A nanobody against a Sphingomonas FkbM methyltransferase domain protein

An aspartate on a surface helix was the most distinctive residue of this site, with both CDR1 and CDR3 of the starting nanobody gathered around it. The target was a methyltransferase FkbM domain-containing protein from Sphingomonas. None of these binders was made or assayed, so the structures and binding effects are all predictions.

Target sequence: MLSQGADPATFHISENGDAQIRIETIDAFCAENGIERIDFLKIDTEGHDLEVLKGAVAMLDAGRVVAVQVEAGMNPENTFHIPFEALKAFLEDHGYRLFGFYDQVTEWPTKQPHLRRANPMFVSHEIFSKAR

Starting nanobody, numbered sequentially along its chain: QVQLVESGGGLVQAGGSLRLSCAASGSTILFFNMGWYRQAPGKQRELVAAISSGGSTDYADSVKGRFTLSRDNAKNTVYLQMNSLKPEDTAVYYCNVFGNREYWGQGTQVTVSS

Predicted structure:
Amino acid sequence: MLSQGADPATFHISENGDAQIRIETIDAFCAENGIERIDFLKIDTEGHDLEVLKGAVAMLDAGRVVAVQVEAGMNPENTFHIPFEALKAFLEDHGYRLFGFYDQVTEWPTKQPHLRRANPMFVSHEIFSKAR
Amino acid sequence: QVQLVESGGGLVQAGGSLRLSCAASGSTILFFNMGWYRQAPGKQRELVAAISSGGSTDYADSVKGRFTLSRDNAKNTVYLQMNSLKPEDTAVYYCNVFGNREYWGQGTQVTVSS
């Protein structure tokens, strides 16, 4: 979601192509495009969410992202997603607080009732503490 | 995460000039509002100049027309050009960034002799 999220698009053009594939961090993408605020950043990279967040540290620390939603692994058997604990620790260290969980999925591979995945949303602490 | 290091302070005669630099590392300053503060002995730390992420500047009345704050986002650095210095400008000058997290430098001493 471009207006709410800034995951760089990449294109590969081989042979006689004039463009190179570039992967950009959110910070770099926002800098290049003059984006000073993201109201909602949704990250769904199937296991790379923490690396995406690490590429957004300047935007996160500057309070330029109002809310961020990630895709989190909710139990030890889910090795596909980043563990919730790691995402939570990272976002809290950068001034975010958990708002809620969305899109919960149970442990379908073994037909168990506990959570396999959820999409926690975090909000900027500064925005809810004072105006900017 | 962001480290700020001030430099360019020193001893200067009244009427002279100094250029302070605040070099940032660890993250880009592009999105931050940034400021220079100063603190003279026995006084409260006061805002001297501020620059928004978009480049808008604001100055304390005591330095307007004499100090110019600029940012060079490519060098990850802000500069405070101080002209027509007065003994009352003597202080430790600190650079900072504002946001979800606030970062401060260690400060650089400016001493203006009469």

That aspartate was Asp61, with a largely nonpolar patch of the target, including Ala31, Ala58 and Met59, to one side. Each round made replacements in the template, the best design so far, and was judged against it.

The first round, Leu30Lys in CDR1, left predicted binding about the same. Lysine packed on the target's Ala31 as leucine had, probably through its aliphatic stem. The starting design remained the template.

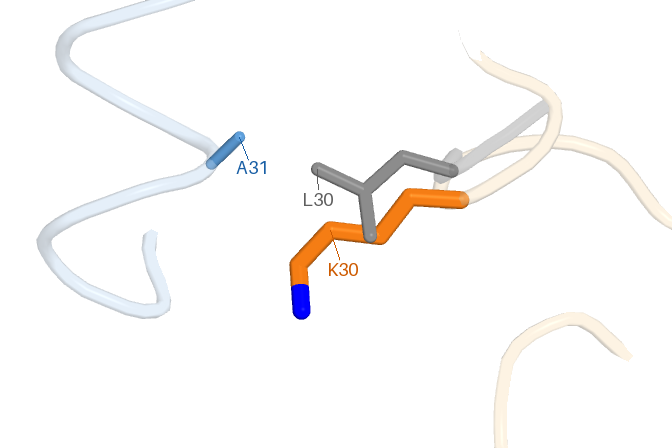
Leu30Lys beside the target's Ala31, with the old side chain gray, the new one orange and target residues blue. Only one of the repeated predictions is pictured each time, with dashes for its possible hydrogen bonds; the text goes by what most predictions agree on, which may be fewer bonds.

Leu30Val with Phe31Met gave a predicted loss. The binder's Phe31 had rested on the target's Asp27, Cys30, Ala31, Ala58 and Met59, with a backbone hydrogen bond to Arg64. Flexible methionine may fill that patch less well than a ring, but the variant could not be placed reliably, and valine may have contributed.

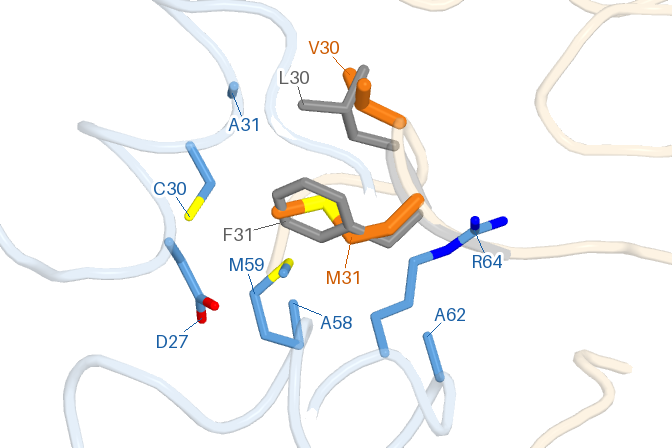
Phe31Met and Leu30Val near the target's Cys30, Ala31, Ala58 and Met59.

Phe31Tyr on its own was also a predicted loss. No dependable pose emerged, but the only addition was a hydroxyl, which suggests that the patch had little room for it or no partner to repay its burial.

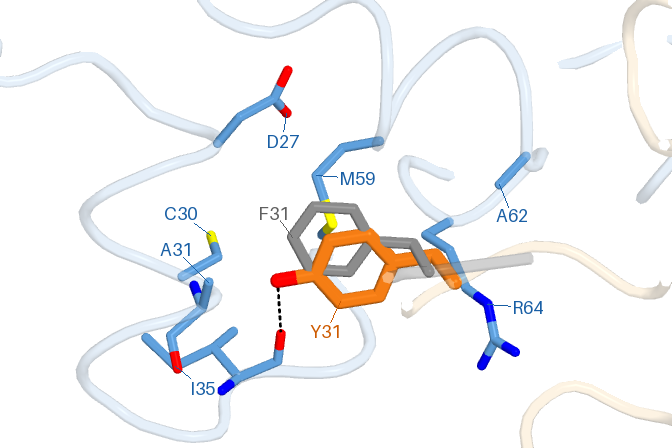
Phe31Tyr with the target's Asp27, Cys30, Ala31 and Met59.

Pairing Phe32Leu with Asn100Leu brought a large predicted loss. In CDR1, Phe32 had packed on the target's Asp61 and Ala62. In CDR3, Asn100 had hydrogen-bonded to the target's Tyr96 and Ser124 and the backbones of Leu60 and Asp61. A leucine side chain makes no hydrogen bonds, though the pose was uncertain and the two effects could not be separated.

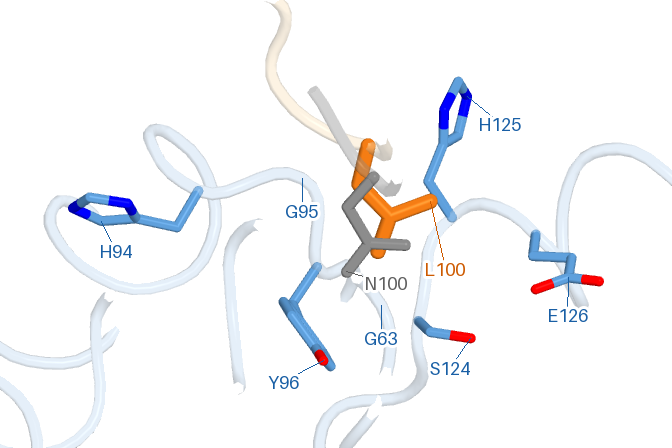
Asn100Leu among the target's Gly63, Gly95, Tyr96 and Ser124.

Asn33Lys in CDR1 produced a predicted gain and became the template. Asparagine had only grazed the target's Arg64, and lysine made no consistent contact, so the contacts did not explain the result.

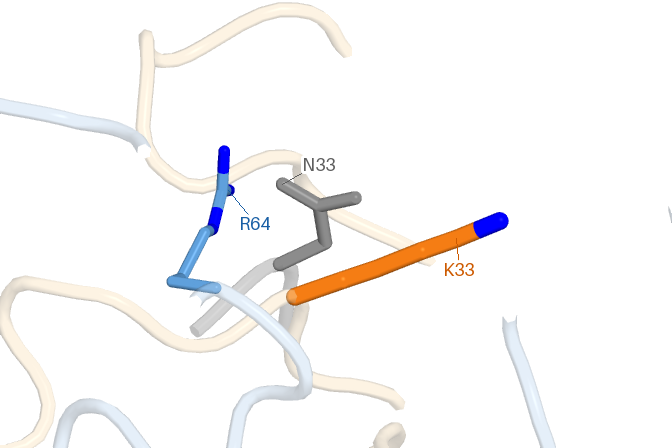
Asn33Lys near the target's Arg64.

With Leu30Arg there was no appreciable predicted change, and the template stood. Arginine lay against the target's Ala31 just as leucine and lysine had, so this contact seemed indifferent to the charge on a long side chain.

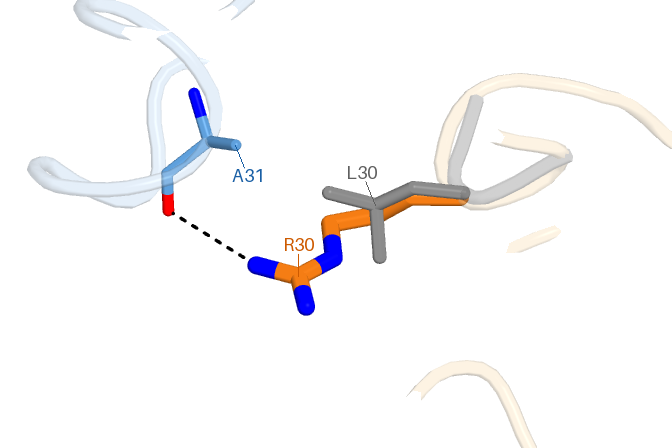
Leu30Arg beside the target's Ala31.

Asn100Ser came out as a predicted loss. Serine kept the bonds to the backbones of the target's Leu60 and Asp61 and added bonds to Glu126, but gave up Tyr96, Ser124 and the packing on Gly63. Polarity alone was apparently not enough, and the longer amide probably spanned this spot better.

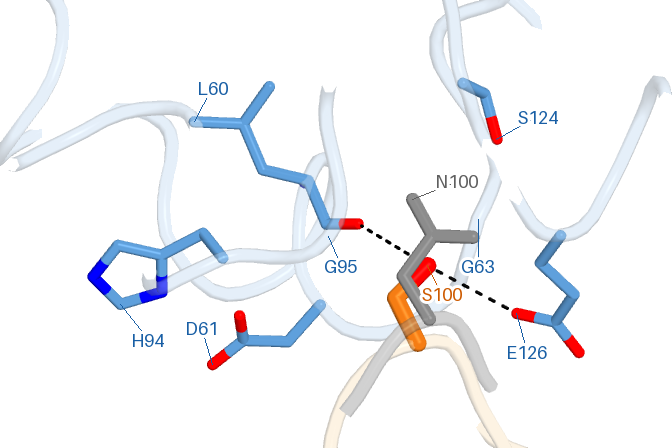
Asn100Ser with the target's Leu60, Asp61, Ser124 and Glu126.

Ser27Thr together with Asn100Leu led to a large predicted loss, with no reliable placement of the binder. Ser27 in CDR1 had merely brushed the target's Ala58. Leucine among the polar partners of Asn100 was the likelier cause, being common to this round and the fourth, although it was never tried alone.

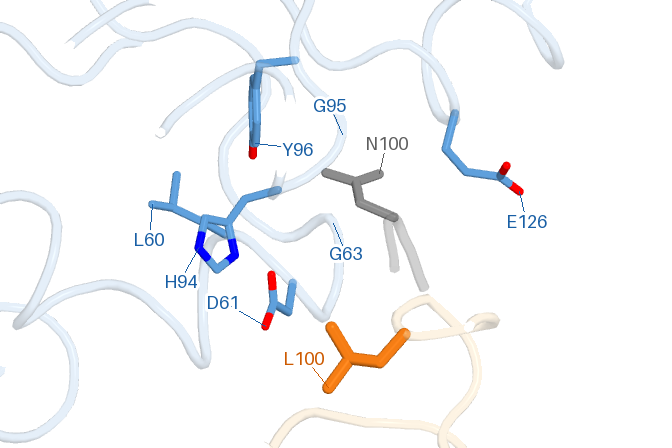
Asn100Leu, laid onto the template's pose, near the target's Leu60, Asp61 and Tyr96.

For Thr28Tyr with Arg101Tyr, the predicted loss was again large. Thr28 in CDR1 had made only glancing contact with the target's Ala58, whereas Arg101 in CDR3 had packed on Asp61 and His94 and formed a salt bridge with Asp93. Removing a positive charge beside two aspartates could be costly, as could new bulk at position 28; the uncertain pose settled neither.

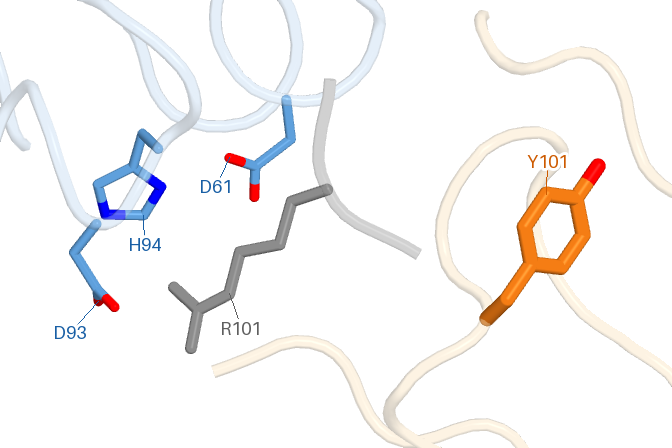
Arg101Tyr, laid onto the template's pose, with the target's Asp61, Asp93 and His94.

Phe31Ile and Phe98Lys, made together, caused a large predicted loss and left the pose unresolved. Branched isoleucine may have covered the target's nonpolar patch poorly. However, Phe98 in CDR3, which had lightly touched the target's Asp61 and Ala62, also traded a ring for a charge, so either could have been responsible.

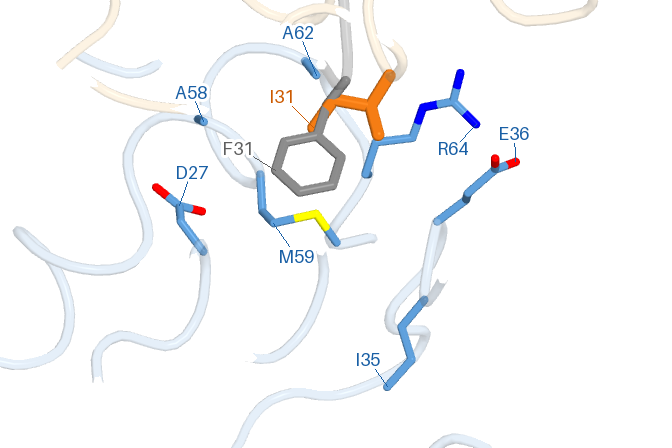
Phe31Ile near the target's Ile35, Ala58, Met59 and Ala62.

Phe32Tyr registered a predicted loss. Tyrosine still packed on the target's Asp61 and Ala62 but no longer on Ala58, which phenylalanine reached in this template. Its hydroxyl gained no hydrogen bond to the target.

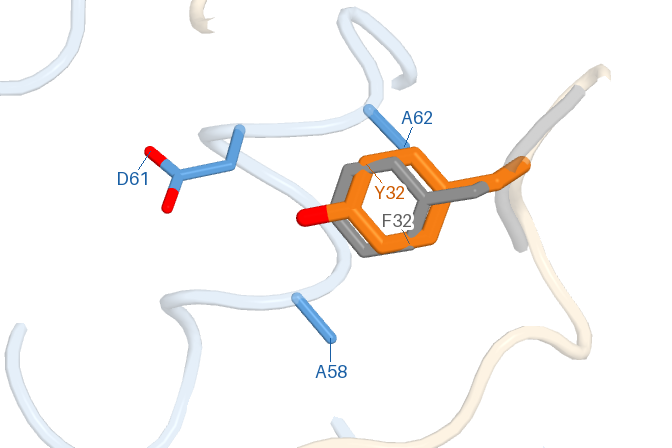
Phe32Tyr with the target's Ala58, Asp61 and Ala62.

Ser53Tyr combined with Phe98Trp yielded a predicted gain, and both entered the template. In CDR2, serine had hydrogen-bonded to the target's Arg64; tyrosine instead packed on that arginine and bonded to the backbone of Ala62. A ring suits the flat guanidinium group and its stem, which may explain the benefit, but tryptophan could have helped even without a stable target contact. The gain came although the binder's Phe31 lost its bond to Arg64, Phe32 its packing on Ala58 and Tyr103 its packing on Asp61.

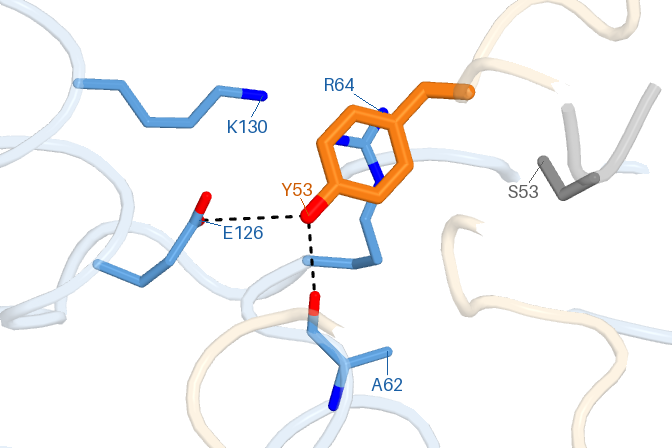
Ser53Tyr, with the old binder laid onto the new pose, near the target's Ala62, Arg64 and Glu126.

Phe32Tyr, repeated on this template, was once more a predicted loss. This time both rings packed on the target's Asp61 and Ala62 alone, so losing Ala58 could not be the general explanation. The contacts showed no cause, though partly burying an unpaired hydroxyl would fit both rounds.

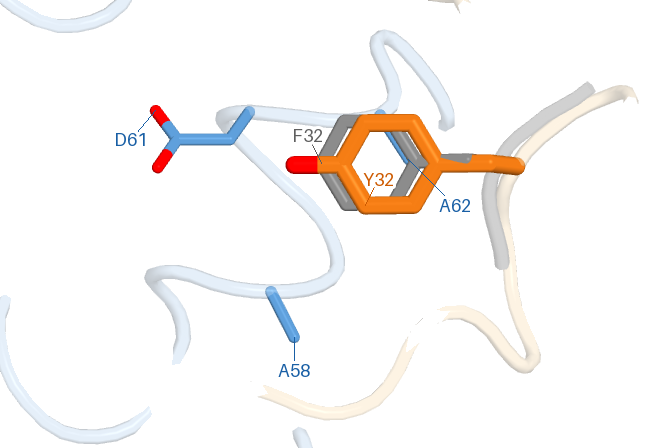
Phe32Tyr on the updated template, with the target's Ala58, Asp61 and Ala62.

A round of Tyr53Arg and Arg101Ala ended in a large predicted loss, without a trustworthy pose. The first put a positive charge where a ring had lain on the target's Arg64. The second removed a side chain that by then formed salt bridges with both Asp61 and Asp93 of the target. Either could plausibly have done the damage.

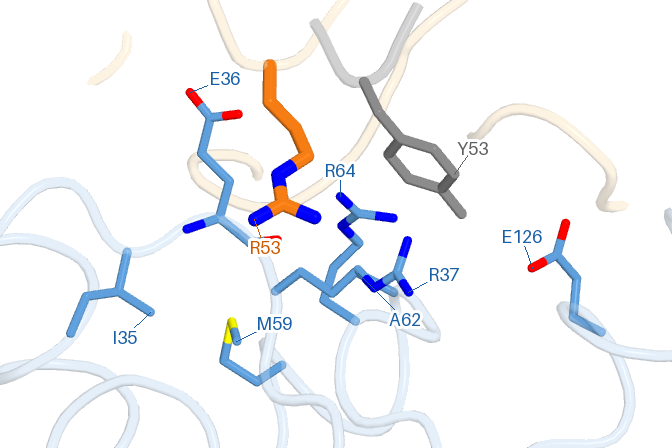
Tyr53Arg, laid onto the template's pose, near the target's Ala62, Arg64 and Glu126.

Leu30Arg with Tyr103Trp gave a predicted gain, and the pair was carried forward. Arginine kept the packing on the target's Ala31, while tryptophan in CDR3 packed on Asp61 in place of tyrosine's hydrogen bond. The binder's Asn100 gained a bond to the backbone of the target's Gly95, and Arg101 lost its salt bridge to Asp93. Leu30Arg had been neutral alone, which points toward the broader tryptophan ring, but that comparison used an earlier template.

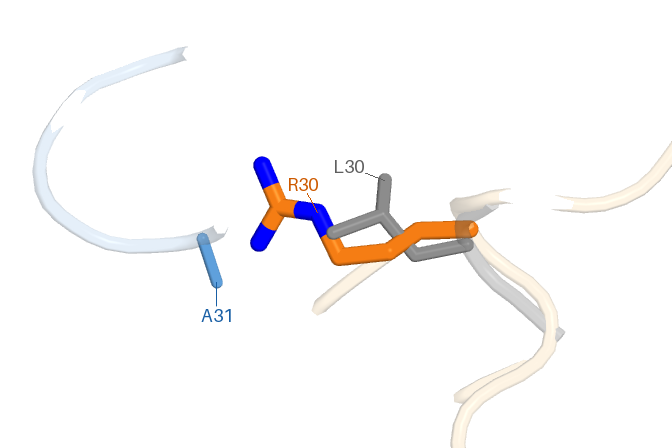
Leu30Arg against the target's Ala31.

Phe32Leu by itself resulted in a large predicted loss. Leucine held the target's Ala62 but not Asp61. The binder's Tyr53 and Asn100 also lost their bonds to the backbones of Ala62 and Gly95, respectively, although Phe31 regained its bond to Arg64. The phenyl ring may therefore have helped seat the neighbouring loops.

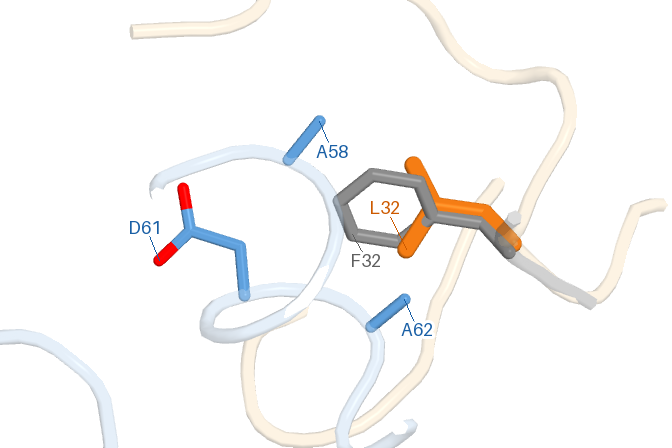
Phe32Leu with the target's Ala58, Asp61 and Ala62.

Glu102Gln in CDR3 showed a predicted loss and was not kept. Glutamate had formed a salt bridge with the target's Arg132, whereas glutamine, similar in shape but neutral, found no lasting partner. The binder's Trp98 lost the packing it had by then acquired on Arg132, and Asn100 lost its bond to Gly95. The charge probably held that arginine in place.

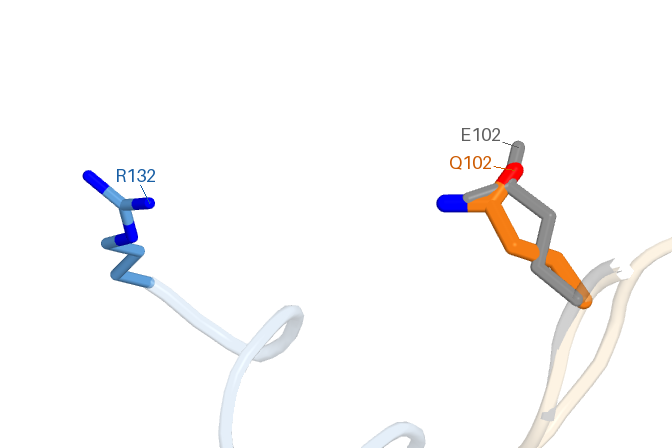
Glu102Gln beside the target's Arg132.

The best design came from the fifteenth round and carried Leu30Arg, Asn33Lys, Ser53Tyr, Phe98Trp and Tyr103Trp. It showed a large predicted gain over the start, with an interface modelled at moderate confidence. In that model the binder's Lys33 formed a salt bridge with the target's Glu126 and bonded to the backbone of Arg132, contacts not evident when it was introduced.

Final nanobody: QVQLVESGGGLVQAGGSLRLSCAASGSTIRFFKMGWYRQAPGKQRELVAAISYGGSTDYADSVKGRFTLSRDNAKNTVYLQMNSLKPEDTAVYYCNVWGNREWWGQGTQVTVSS

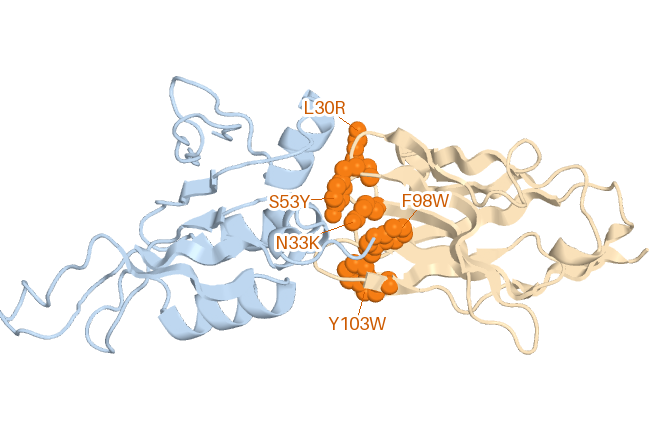
The final complex, with the target pale blue, the binder pale orange and side chains that differ from the start as orange spheres.

For this target, the predictions favored phenylalanine at binder position 31, on the patch around Ala31 and Met59, and at 32, over Asp61 and Ala62. They favored asparagine at binder position 100 for its hydrogen bonds, and a negative charge at 102 facing the target's Arg132. Lysine was preferred to asparagine at 33, while 30 accepted long side chains, charged or not. On evidence from paired replacements only, they also favored arginine at 101 beside the target's Asp61, tyrosine at 53 on Arg64, and tryptophan at 98 and 103, against Arg132 and Asp61. The changes to avoid were a hydroxyl on either CDR1 phenylalanine, a smaller aliphatic residue at 32, a shorter or probably a nonpolar one at 100, and loss of the charge at 102.